Designing a minibinder against PqqD

A binder at this site has to cover exposed aromatic and aliphatic side chains on a set of strands and the helices beside them, while satisfying the charged groups and backbone atoms scattered among them. The target is coenzyme PQQ synthesis protein D (PqqD) from Victivallales.

Target sequence: MKVNPEIILREEFDGSAFLFNPDDGQIFGLNPTAKFIWKSLARDETPEQILAGLAEHSASPLPPEAEKDLNDFLLQLQDKGYLSRN

Starting binder, 64 residues: MTPEERRIRRRMDEVLDQILAPVRGEFREKRRRSPGPIGPVPIPFPAESTGLLEEYQRLLARLR

Modelled complex:
Amino acid sequence: MKVNPEIILREEFDGSAFLFNPDDGQIFGLNPTAKFIWKSLARDETPEQILAGLAEHSASPLPPEAEKDLNDFLLQLQDKGYLSRN
Amino acid sequence: MTPEERRIRRRMDEVLDQILAPVRGEFREKRRRSPGPIGPVPIPFPAESTGLLEEYQRLLARLR
Repeated sequence: MKVNPEIILREEFDGSAFLFNPDDGQIFGLNPTAKFIWKSLARDETPEQILAGLAEHSASPLPPEAEKDLNDFLLQLQDKGYLSRN
Repeated sequence: MTPEERRIRRRMDEVLDQILAPVRGEFREKRRRSPGPIGPVPIPFPAESTGLLEEYQRLLARLR
């Protein structure tokens, strides 16, 4: 799984970020958890490694729907061309 | 990296910051209302930034 290298991540001082696609001007906002996931994908981490990292950096146990929410996030990025399967 | 390429990249950073400036408050407010979900939040491209997008694209084309 690989992030599209043409997508620009702009980190914000409040811990959030924006994804910007210069081809069409598309903008997405990422909360701090979503930013963590994007950066993990840019390091070629697997969904299992991402879940482990989320659990490690959380003050409380991950909710039971965390894996489904992660997979839904990945599908959304894939549908938008920000993430590829290979 | 050549001095010209460095200058182009610096201008691109400045332009992107200007593109995002009008949407920062809107996104911060959305996060305040709905603090839980991790999904990417679509942000409408600010209409006042259309010329800035075109400038960004022209600068990017110069870098190939």

The structures and the shifts in binding are all computed, not measured.

The binder's first helix crosses target Arg10 and Phe18, and its second lies against target Phe20 and Pro22. The loop between them pairs with the backbone of target Ile27 and Gly29 and reaches toward target Phe73. Each trial alters the template, meaning the best design so far.

Trial 1 makes Asp17Asn in the first helix, and predicted affinity is about the same. The salt bridge to target Arg10 becomes a hydrogen bond, so a neutral partner seems adequate here. The template keeps Asp17.

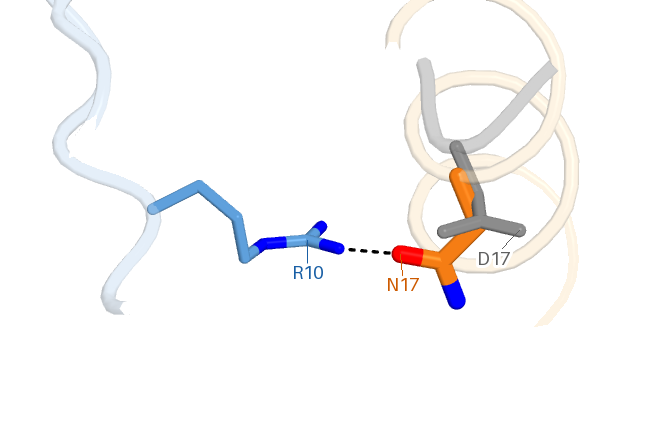
Asp17Asn beside target Arg10, with the old side chain gray, the new one orange and target residues blue. Only one of the repeated predictions is pictured each time, with dashes for its possible hydrogen bonds; the text goes by what most predictions agree on, which may be fewer bonds.

Trial 2 combines Gly39Glu, Val41Phe and Gln57Lys, and is predicted to bind worse. In the loop, Glu39 only grazes the target, and Phe41 repeats valine's contacts with target Gly29. In the second helix, Lys57 loses glutamine's hydrogen bonds to the backbone of target Pro22 and Asp23. This trial alone cannot apportion the cost.

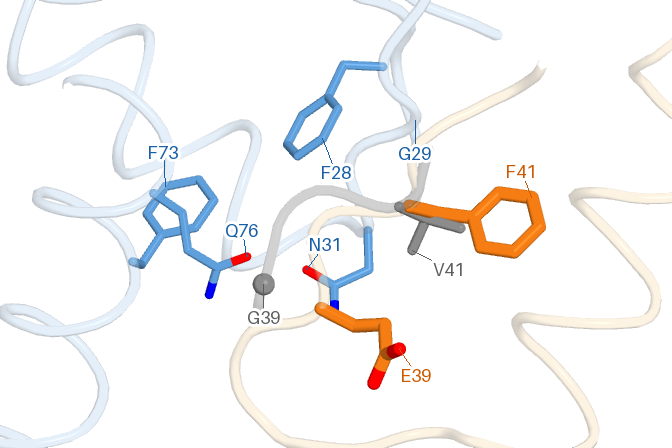
Val41Phe and Gly39Glu near target Phe28, Gly29 and Asn31.

With Pro40Leu in trial 3, predicted affinity is higher. Proline at this loop position touches target Phe28, Phe73 and Gln76. Leucine keeps both aromatic contacts, reaches target Leu77 and Lys80, and hydrogen bonds through its backbone to target Gln76. The longer, branched side chain probably fills this largely nonpolar hollow more completely. Leu40 enters the template.

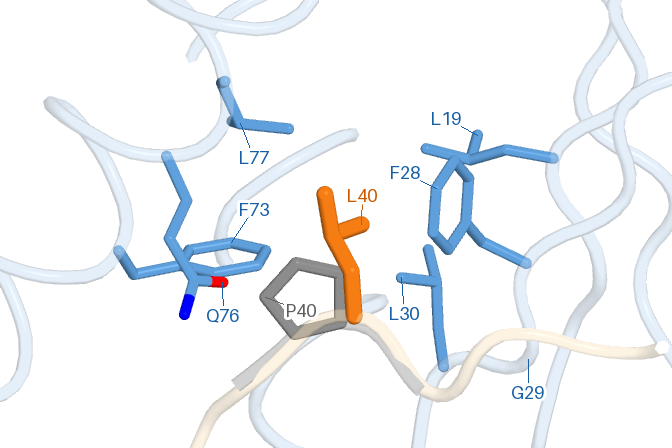
Pro40Leu among target Phe28, Phe73, Gln76 and Leu77.

Trial 4 pairs Arg24Asn with Tyr56Gly, and predicted affinity is far lower. In the first helix, Asn24 offers target Glu12 a hydrogen bond in place of a salt bridge. In the second, Gly56 gives up tyrosine's contact with target Phe20 and Pro22, and may also loosen the helix. Either loss could matter.

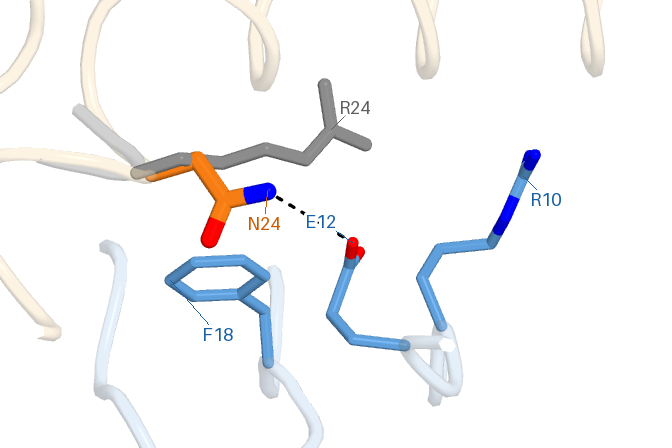
Arg24Asn with target Arg10, Glu12 and Phe18.

Trial 5, Val41Ile with Ile43Leu, is predicted to bind better. Both loop residues keep their backbone hydrogen bonds to the target strand, while the side chain at 43 trades target Phe28 for Phe18 and stays against target Ile27. A subtly better nonpolar fit is plausible, though neither change is tested alone. Both are carried forward.

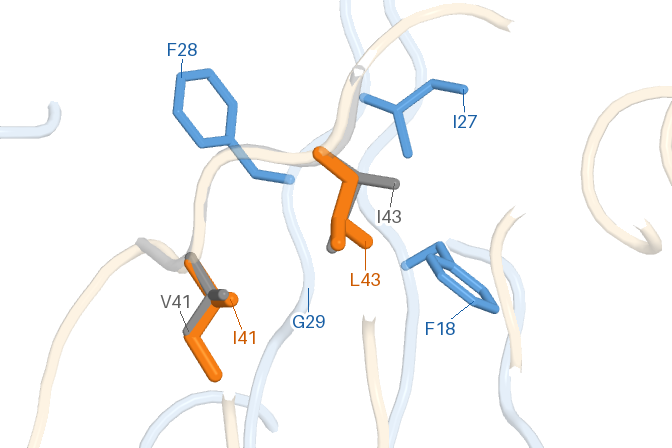
Ile43Leu and Val41Ile along target Phe18, Ile27, Phe28 and Gly29.

Trial 6 makes Gln57Lys alone and leaves predicted affinity essentially unchanged. The hydrogen bonds to target Pro22 and Asp23 disappear again, so they look dispensable, which points toward the loop changes as the trouble in trial 2. Gln57 stays.

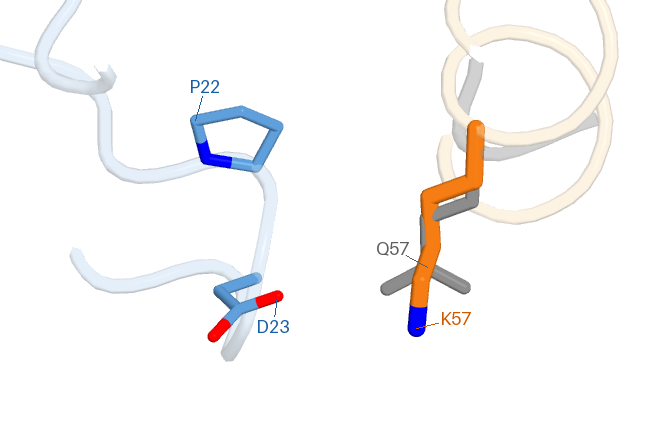
Gln57Lys beside target Pro22 and Asp23.

Trial 7 brings Arg31Met, Gly36Arg and Ser49Ala, and predicted affinity is higher. Met31, in the first helix, gives up a salt bridge with target Asp14 and lies against target Ser16 and Asn31, while binder Phe27 gains contact with target Ala17. Neither Arg36 nor Ala49 touches the target steadily. The new packing may explain the gain, but the loop changes could act indirectly. All three join the template.

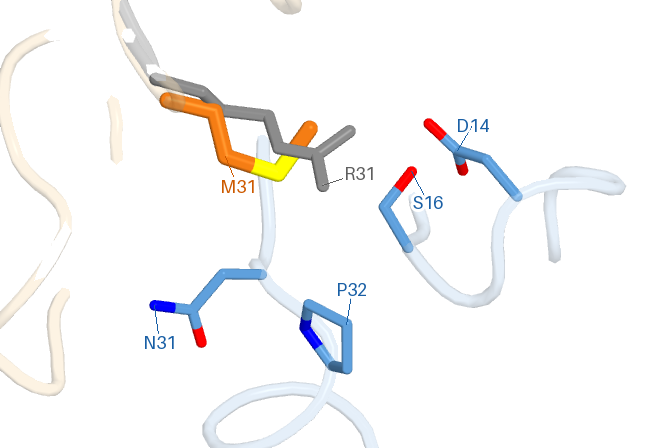
Arg31Met near target Asp14, Ser16 and Asn31.

Trial 8, with Arg24Met, Leu43Phe and Phe45Met, is predicted to bind far worse. Met24 still touches target Glu12 and Phe18 but cannot form a salt bridge. The two loop replacements keep their predecessors' partners, while binder Leu40 loses target Leu77. The missing charge is a likely contributor, perhaps alongside the bulk of Phe43.

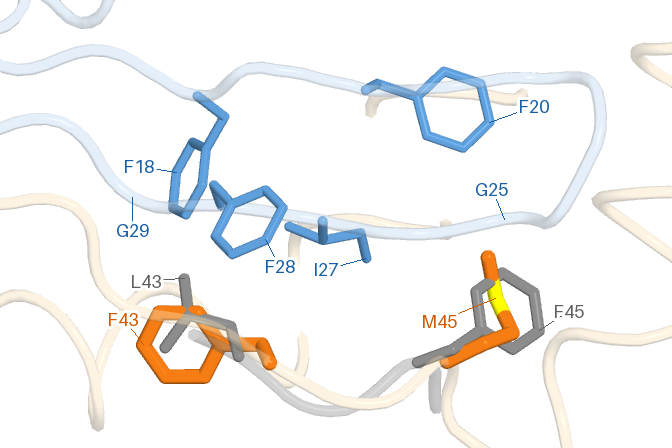
Leu43Phe and Phe45Met with target Phe18, Gly25 and Ile27.

In trial 9, Met31Val and Leu40Trp give lower predicted affinity. The shorter Val31 no longer reaches target Ser16 or Asn31. Trp40 keeps leucine's neighbours and hydrogen bonds to target Gln76, but contacts shift along the loop, suggesting that it adjusts to accommodate the ring.

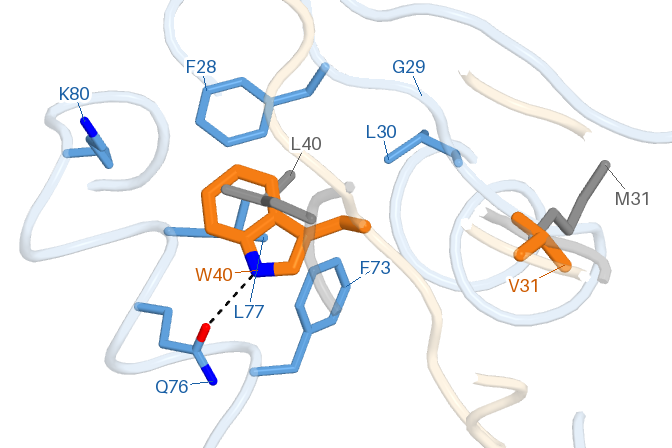
Leu40Trp and Met31Val, with target Phe28, Phe73 and Gln76.

Trial 10 makes Arg24Asp and Ile41Ser, and the variant is predicted to bind much worse. Asp24 puts a negative charge beside target Glu12, presumably turning attraction into repulsion. Ser41 keeps the backbone hydrogen bond to target Gly29 but loses isoleucine's packing there.

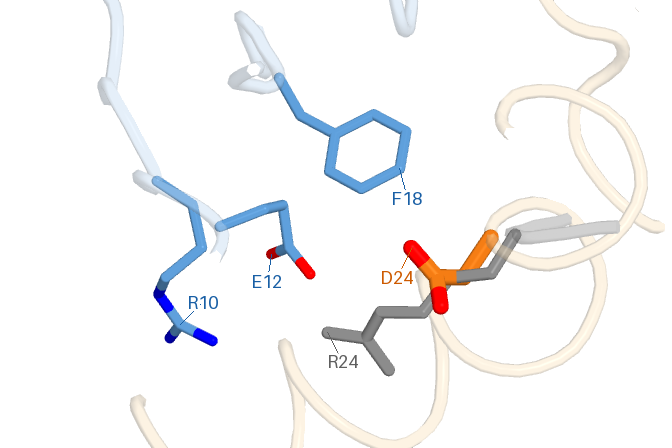
Arg24Asp with target Arg10, Glu12 and Phe18.

Trial 11 restores two starting residues through Leu40Pro and Ile41Val, and predicted affinity is far lower. Both positions keep their target neighbours, although binder Phe27 loses target Ser16 and Ala17. The contacts hardly explain so large a drop, but its direction agrees with trials 3 and 5.

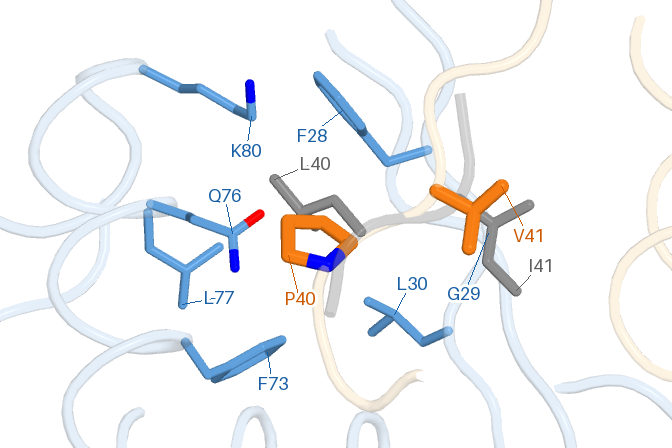
Leu40Pro and Ile41Val near target Phe28, Gly29, Phe73 and Leu77.

Trial 12 combines Asp17Trp, Leu43Tyr and Gln57Arg, and is predicted to bind far worse. Trp17 rests against target Arg10 without the salt bridge, Tyr43 loses leucine's contact with target Phe18, and Arg57 preserves glutamine's hydrogen bonds. Since Asn17 is tolerated, aromatic bulk at 17 or 43 seems a likelier cause than the lost charge.

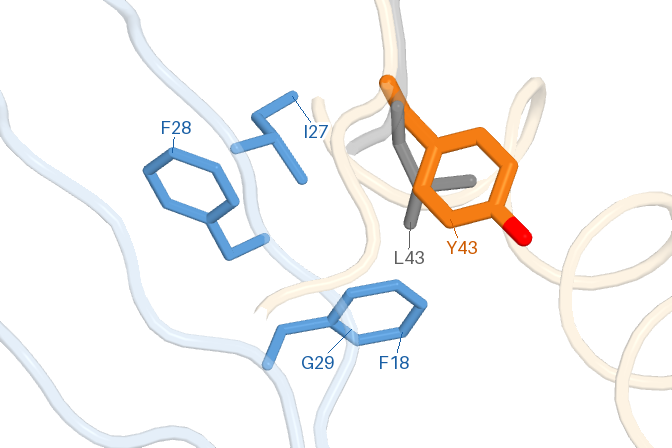
Leu43Tyr beside target Phe18 and Ile27.

For trial 13, with Leu40Ser, Leu60Ile and Arg64Asn, predicted affinity is lower. Ser40 hydrogen bonds to target Gln76 but falls short of target Leu77 and Lys80. Ile60 still meets target Pro22, and Asn64 loses only a glancing contact with target Glu6, so an underfilled hollow around Ser40 is the simplest reading.

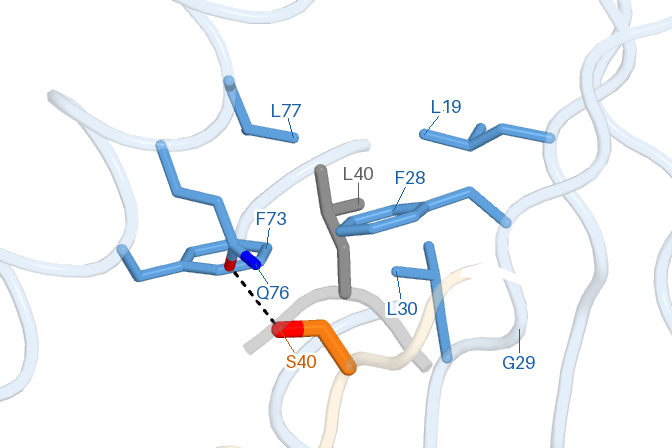
Leu40Ser among target Phe28, Phe73, Gln76 and Leu77.

Trial 14 puts Leu20Gln and Phe27Tyr into the first helix and is predicted to bind much worse. Gln20 gains a hydrogen bond to target Arg10 but loses target Ile27. Tyr27 hydrogen bonds to the backbone of target Leu30, while giving up packing against that residue and target Ala17. The new polar bonds apparently fail to repay the lost nonpolar contact.

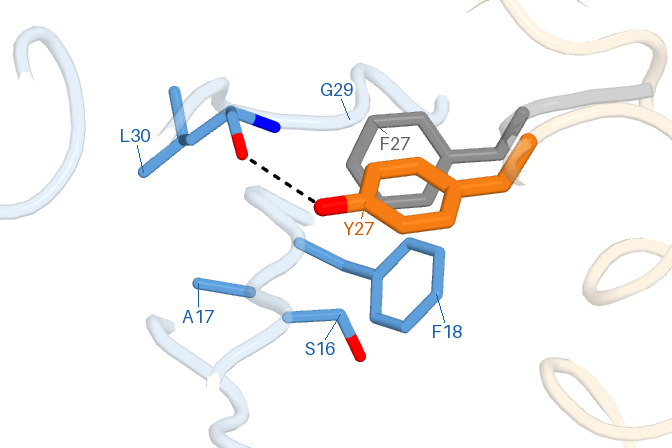
Phe27Tyr with target Ser16, Ala17, Phe18, Gly29 and Leu30.

Trial 15 takes Leu40Trp alone, and predicted affinity is lower. Tryptophan adds target Leu30 and Tyr82 to its neighbours and hydrogen bonds to target Gln76. However, binder Met31 loses target Ser16 and Asn31, and binder Phe27 loses target Ala17. The large ring may win its contacts by displacing the first helix.

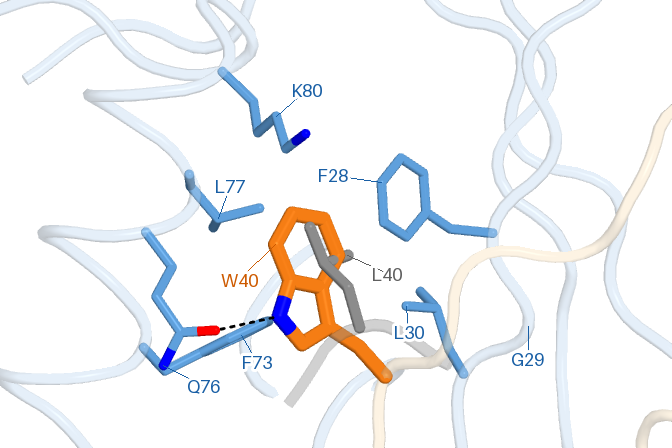
Leu40Trp among target Phe28, Leu30, Phe73 and Gln76.

Trial 16, Ile41Tyr with Leu60Met, is predicted to bind about as well as the template. Tyr41 keeps the backbone pairing and packing with target Gly29, and Met60 still covers target Pro22. Both positions seem to allow some variety, and neither change is kept.

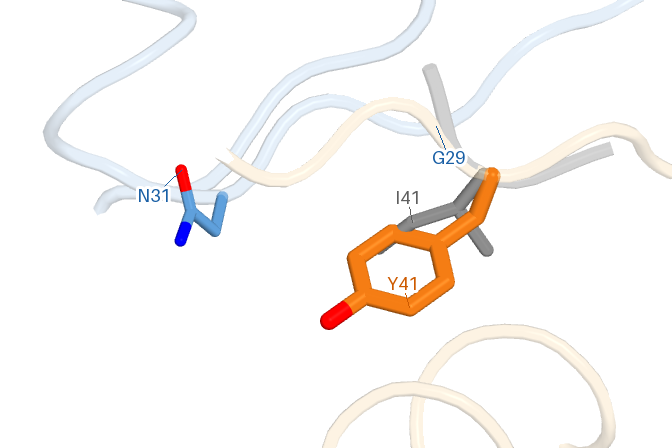
Ile41Tyr near target Gly29 and Asn31.

The best design overall is the template from trial 7, which carries Arg31Met, Gly36Arg, Pro40Leu, Val41Ile, Ile43Leu and Ser49Ala. It is predicted to bind far better than the start, and its interface is modelled with confidence.

Final sequence: MTPEERRIRRRMDEVLDQILAPVRGEFREKMRRSPRPIGLIPLPFPAEATGLLEEYQRLLARLR

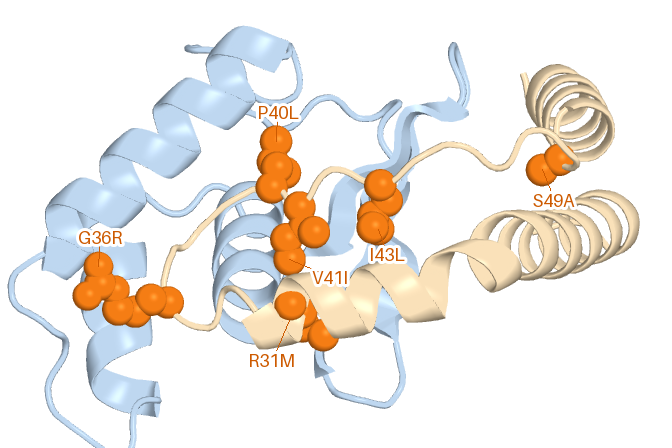
The final complex, with the target pale blue, the binder pale orange and side chains that differ from the start as orange spheres.

The predictions favor a binder with well-sized nonpolar side chains around a loop paired to the target strand. The clearest preference is for leucine at binder position 40, against target Phe28, Phe73 and Leu77. Proline and tryptophan each do worse, and serine probably does too. The backbone at binder positions 41 and 43 should pair with target Gly29 and Ile27, with isoleucine or even tyrosine at 41 and leucine at 43.

Evidence from combined changes also favors keeping binder Leu20 and Phe27 over target Phe18, Met31 against target Ser16 and Asn31, Tyr56 over target Phe20 and Pro22, and a positive Arg24 opposite target Glu12. The charge at binder position 17 and the hydrogen bonds from 57 appear less important. The predictions argue against removing or reversing the charge at 24, putting aromatic rings at 17 or 43, and trading snug nonpolar packing for extra hydrogen bonds.